The target is a bacterial DUF4325 domain-containing protein.

Target sequence: MNTIIISQFSNEAASKTKGLILREHIEKFLSANEECITVDFKGITRFASPFFNNSFSALALIYGFSVIRSIHLINIDEVGRMTYETSLSNAEMVSDHPEQINQINQIIENTPKKVML

Starting minibinder sequence: SREKEEFREKYLFALRLIFARVVFRHDEGDSPLFYRFNQAINRGDVEEIRRLLSDPEIWRYLRDNFDPEDEDFRDLVRLLRGIRDNPEIRELLQ

Predicted complex (target, then binder):
């Protein structure tokens, strides 16, 4: 049985510290090639990017986004699911566009510099 | 016009990419307001971005939770100030 119950180690899904704990739990299953991983959010009502950035998204950069997206999230409300998807979307954006820094520099160089601090 | 649409797309892409790089490297705390801000940037929702940039709490959050010496963060702030304060950029992003 490959179910991780967040409420056993946290009352929130919002902090980096708790995200790193979840990462450890998930990584144990991934490194053992376990399938059908489930993460249970029952009782969790606070969500923020640092939790997801330092768990699912950090692992997605290592193990692949399709692998991490195959993990089942249960008992997660709409805000939590959107926070999860936003975190993965941000990480995937960075992973897919490592060479796009020149585009950013061009926009910044062409942005009017009259803007105050 | 096509040139205006291309500028808007490039500006919002640059914003989304630099924002993603900054947020992924920083340990920001939980904030419902900041979550909405992230969502607005990811959707390219200029009106919502502008509305949120009018809220001083967004600027206090950025100041308090991000490293001012991070070059990506400095660039993020410049792009955000462009949206809030620069009439030429506001016109191009309509």
């Amino acid at each position: 049985m490959n179910t991780i119950i967040i409420s056993q180690f946290s009352n929130e899904a919002a902090s980096k510290t708790k995200g790193l704990i979840l990462r450890e739990h998930i990584e144990k299953f991934l490194s053992a090639n376990e399938e059908c991983i489930t993460v249970d959010f029952k009782g969790i009502t606070r969500f923020a990017s640092p939790f997801f950035n330092n768990s699912f998204s950090a692992l997605a950069l290592i193990y692949g986004f399709s692998v991490i997206r195959s993990i089942h999230l249960i008992n997660i409300d709409e805000v939590g699911r959107m926070t999860y998807e936003t975190s993965l979307s941000n990480a995937e954006m960075v992973s897919d566009h490592p060479e796009q820094i020149n585009q950013i520099n061009q926009i910044i160089e062409n942005t009017p510099k009259k803007v105050m601090l | 016009s096509r040139e205006k649409e291309e500028f808007r797309e490039k500006y919002l892409f640059a914003l989304r990419l630099i924002f993603a790089r900054v947020v992924f490297r920083h340990d920001e705390g939980d904030s419902p307001l900041f979550y909405r801000f992230n969502q607005a940037i990811n959707r390219g929702d200029v009106e919502e971005i502008r509305r949120l940039l009018s809220d001083p709490e967004i600027w206090r959050y950025l100041r308090d939770n991000f490293d001012p010496e991070d070059e990506d963060f400095r660039d993020l702030v410049r792009l955000l100030r462009g949206i809030r304060d620069n009439p030429e950029i506001r016109e191009l992003l309509q």

All structures and outcomes here are computed, so calling a design superior or inferior reflects its predicted interface score and not a measured affinity.

## Trial 1: D75N

D75N, in helix 5 of the binder, is superior to the starting design by the score. Asp75 rests against target Ile108, whereas Asn75 lies against target Ile104. A neutral amide may suit these hydrophobic neighbours better than a charged carboxylate. This variant becomes the working design.

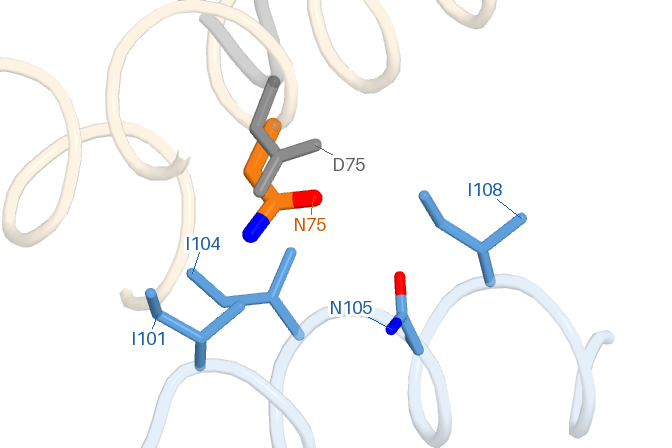
D75N beside target Ile101, Ile104, Asn105 and Ile108, with the old side chain gray, the new one orange and target residues blue. The close-ups each come from a single predicted structure, whose polar contacts are dashed; the discussion ignores those that don't recur across predictions.

## Trial 2: A20L

A20L, in helix 1, is far inferior by the score. Binder Ala20 sits against target Asn90 and Met93, and with leucine there the binder can no longer be placed reliably. The site probably lacks room for a larger side chain, and alanine stays.

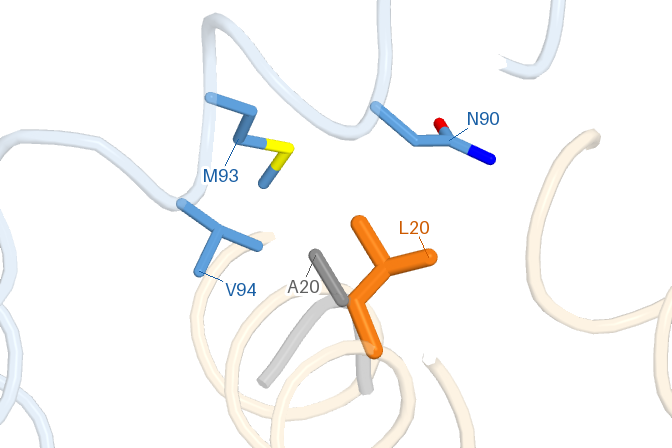
A20L with target Asn90, Met93 and Val94.

## Trial 3: V23N

The helix 1 mutation V23N scores about level with the working design. Val23 only grazes target Asn53 and Asn90, while Asn23 makes a backbone hydrogen bond to Asn53, which requires no particular side chain. Shifts elsewhere, including a new hydrogen bond from binder Asn42 to target Ser89, bring no net benefit. Valine is retained.

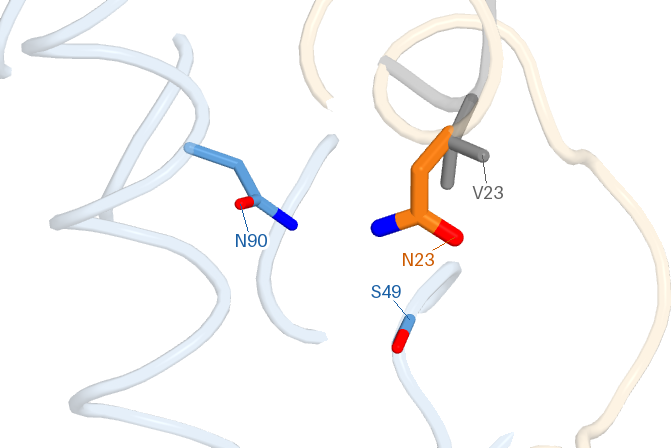
V23N with target Ser49 and Asn90.

## Trial 4: I18Y

By the score, I18Y in helix 1 is inferior. Tyr18 keeps the contact that isoleucine makes with target Ile104 and adds a hydrogen bond to target Asn105. These contacts do not explain the decline, although the bulky ring may fit less well. The mutation is dropped.

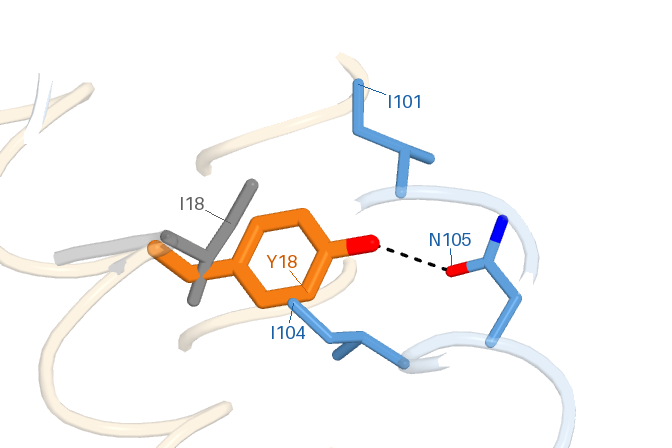
I18Y with target Ile101, Ile104 and Asn105.

## Trial 5: L17M

L17M, also in helix 1, gives a far inferior score. Leu17 packs against target Met93 and His97; methionine keeps Met93 but exchanges His97 for Ile104. Its flexible, unbranched chain may fill this site less snugly, and leucine remains.

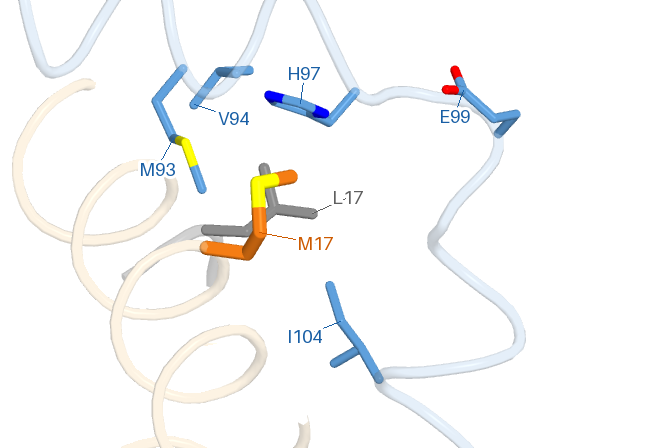
L17M with target Met93, Val94, His97 and Ile104.

## Trial 6: L17V

At the same position, L17V is inferior by the score and is set aside. Valine touches target Met93 and His97 just as leucine does, so a change of partners cannot account for the result. Together with the methionine variant, this suggests that leucine's length and shape matter as well as its hydrophobicity.

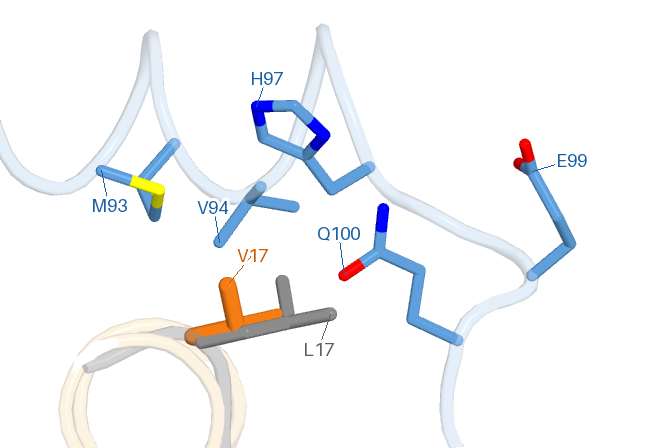
L17V with target Met93, Val94, His97 and Gln100.

## Trial 7: D30I

D30I, in the loop after helix 1, is inferior to the working design by the score. Asp30 touches target Ala48 and hydrogen bonds to the backbone and side chain of target Ser49. Isoleucine merely brushes target Phe47 and Ala48. The likely cost is giving up polar contacts without gaining firm packing in return. Aspartate is kept.

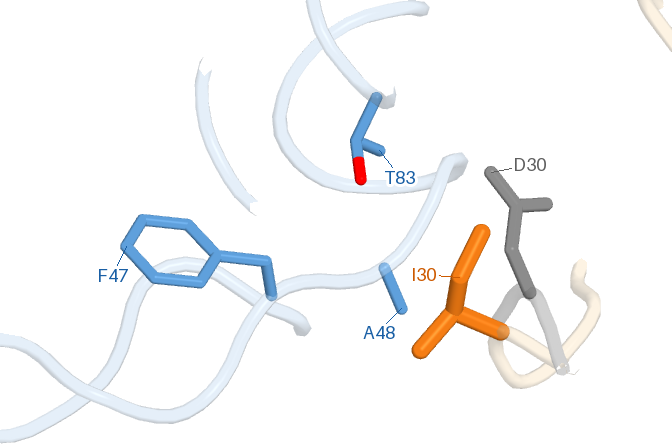
D30I with target Phe47, Ala48 and Thr83, the old binder laid onto the new pose.

## Trial 8: F13E

With F13E in helix 1, the design is far inferior by the score. The Phe13 ring lies on target Met93 and His97, whereas the glutamate variant yields no dependable model of the complex. A charged group is probably a poor substitute for this aromatic packing, and the mutation is discarded.

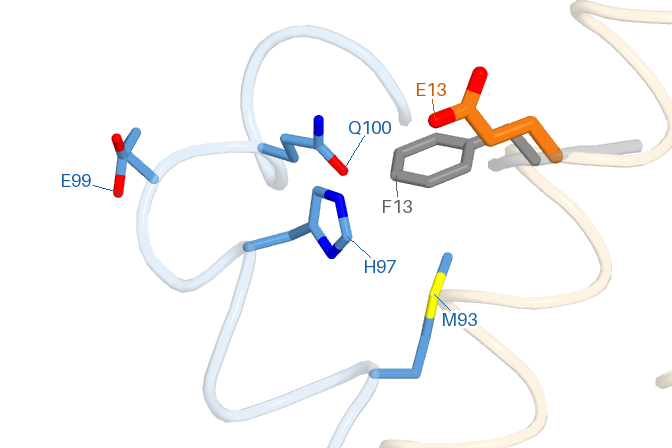
F13E with target Met93, His97, Glu99 and Gln100.

## Trial 9: A20N

A20N is far inferior by the score. Replacing the small methyl group that faces target Asn90 and Met93 again leaves the binder's placement uncertain. Polar asparagine and hydrophobic leucine fare alike, which points to size as the constraint. The working design keeps Ala20.

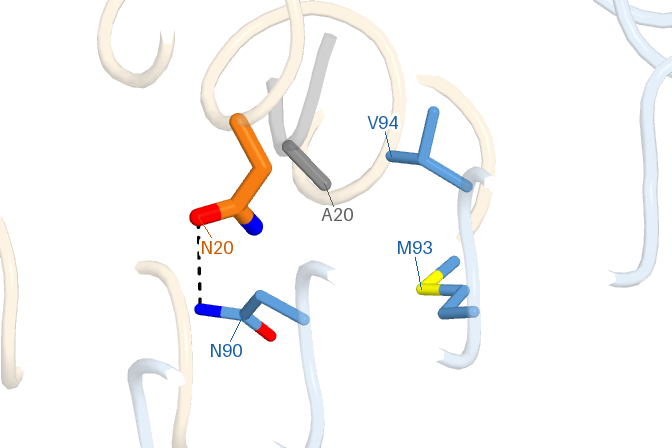
A20N with target Asn90, Met93 and Val94.

## Trial 10: F13Y

The score rates F13Y inferior. Tyrosine preserves the ring's contacts with target Met93 and His97, reaches target Gln100 and adds a hydrogen bond to His97, so the contacts alone offer no explanation. Both replacements tried here add polarity, suggesting a preference for a nonpolar ring. Phe13 stays.

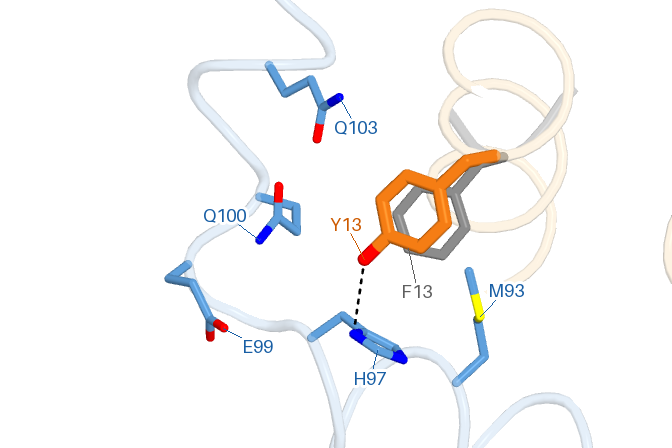
F13Y with target Met93, His97, Gln100 and Gln103.

## Trial 11: R16N

R16N, in helix 1, is inferior by the score and is not carried forward. Arg16 lies along target Met93 and hydrogen bonds to target Ser89 and Asn90. Asparagine retains only the Met93 contact, presumably because it is too short to reach the polar partners.

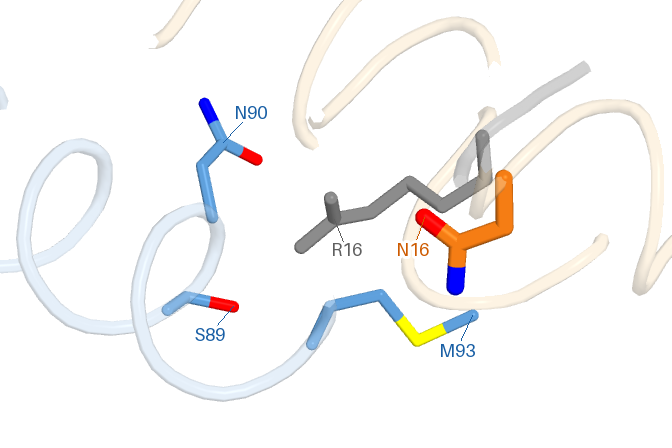
R16N with target Ser89, Asn90 and Met93.

## Trial 12: F24L

F24L, near the end of helix 1, is far superior by the score. Phe24 contacts target Asn53, Ser57, Leu61 and Ala91. Leucine keeps Asn53 and Ala91 and trades the others for target Asn90 and Val94. Elsewhere, binder Tyr35 meets target Val79, and binder Asn42 hydrogen bonds to target Ser89. The smaller hydrophobic side chain may let the binder settle more closely against the target helix bearing Asn90 and Val94. F24L joins D75N in the working design.

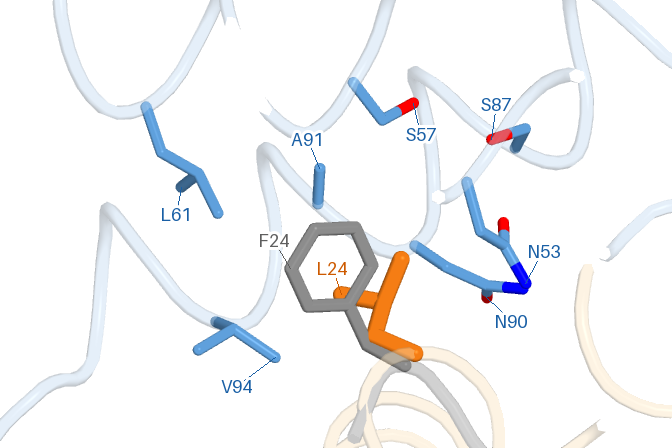
F24L with target Asn53, Ser57, Leu61, Asn90, Ala91 and Val94.

## Trial 13: D27A

The loop mutation D27A is far inferior to the updated working design by the score. Asp27 hydrogen bonds to target Ser49, while alanine makes only a glancing contact with target Pro50. The salt bridge from binder Asp30 to target Arg46 also disappears, as do the contacts just gained by binder Tyr35 and Asn42. Asp27 appears to help position the loop and neighbouring helix, and it is retained.

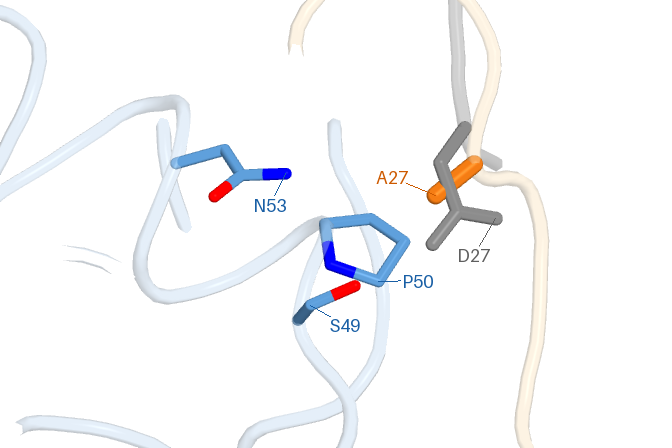
D27A with target Ser49, Pro50 and Asn53.

## Trial 14: Y35E

In helix 2, Y35E proves superior by the score. Tyr35 leans on target Val79, whereas glutamate sits against target Ala48 and Ser49 and hydrogen bonds to the serine's backbone and side chain. A carboxylate is a good acceptor for both amide and hydroxyl donors, which plausibly explains the gain. Among other shifts, binder Asp27 forms a salt bridge with target Lys16, while binder Gln39 loses its hydrogen bond to target Thr86. Y35E enters the working design.

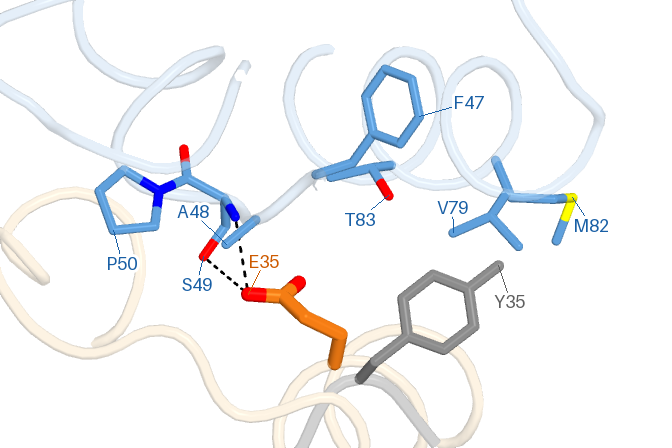
Y35E with target Ala48, Ser49, Pro50, Val79 and Met82.

## Trial 15: D30F

D30F leaves the score essentially unchanged. The loop's Asp30 now forms a salt bridge with target Arg46, and phenylalanine replaces this with packing against target Ala14, Arg46 and Ala48. The broad ring may compensate in a way that isoleucine does not, although the two are tested in different backgrounds. Asp30 remains.

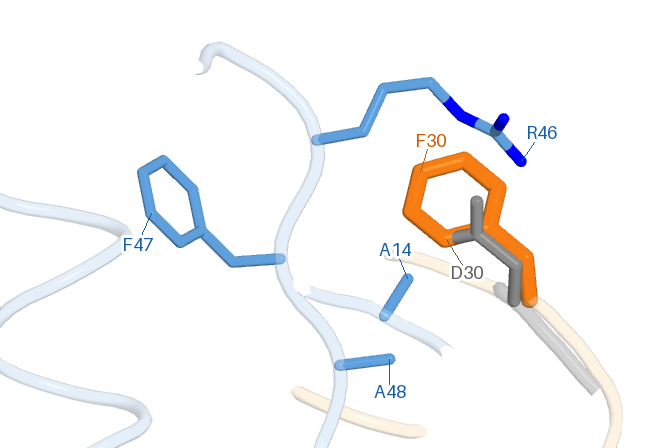
D30F with target Ala14, Arg46, Phe47 and Ala48.

## Trial 16: E88T

E88T, in helix 6, is comparable to the working design by the score and is not adopted. Glutamate and threonine both rest on target Pro112, suggesting that this contact depends little on charge or side-chain length.

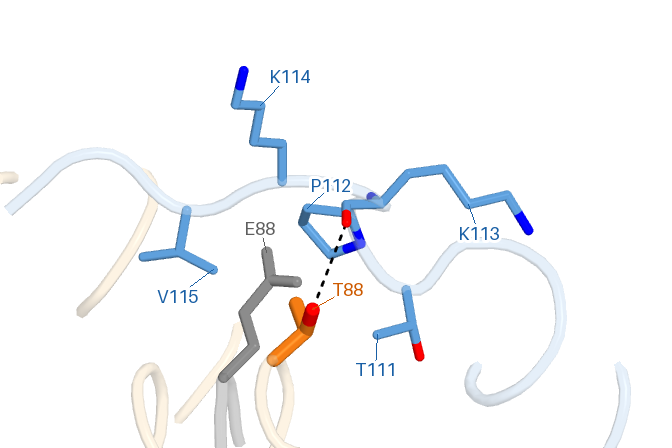
E88T with target Thr111, Pro112, Lys113, Lys114 and Val115.

## Final design and target preferences

The best design of the series is D75N+F24L+Y35E. It is far superior to the starting design by the score, and its interface is predicted with confidence.

Final sequence: SREKEEFREKYLFALRLIFARVVLRHDEGDSPLFERFNQAINRGDVEEIRRLLSDPEIWRYLRDNFDPEDEDFRNLVRLLRGIRDNPEIRELLQ

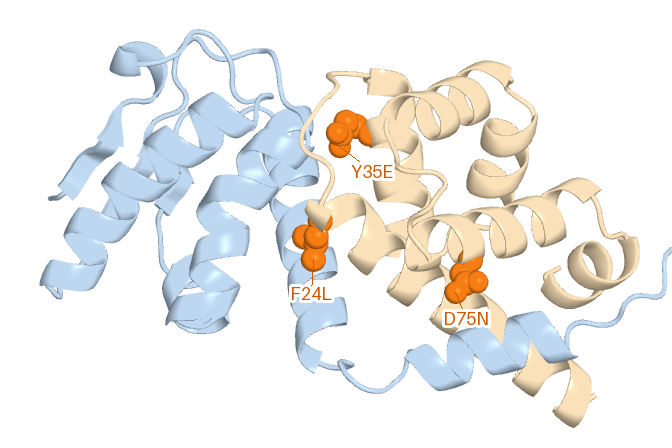
The final complex, with the target pale blue, the binder pale orange and the side chains of D75N+F24L+Y35E as orange spheres.

The predictions favor an interface built on binder helix 1, packed against the target surface from Asn90 to Ile104. On the binder, they prefer a nonpolar aromatic ring at position 13, leucine at 17, isoleucine over tyrosine at 18, a small alanine at 20 and leucine over phenylalanine at 24. Position 16 does better with a long arginine than with asparagine.

Beside this core, the predictions favor acidic binder residues at 27 and 35, facing target Lys16 and Ser49. Binder position 30 accepts either aspartate or phenylalanine near target Arg46, and neutral asparagine is preferred to aspartate at 75, by target Ile104 and Ile108. Binder positions 23 and 88 tolerate the replacements tried.

For predicted binding, the changes to avoid are enlarging binder Ala20, adding polarity at Phe13, reshaping Leu17 and removing the Asp27 carboxylate. An extra hydrogen bond is no guarantee of improvement, as the tyrosines at 13 and 18 show.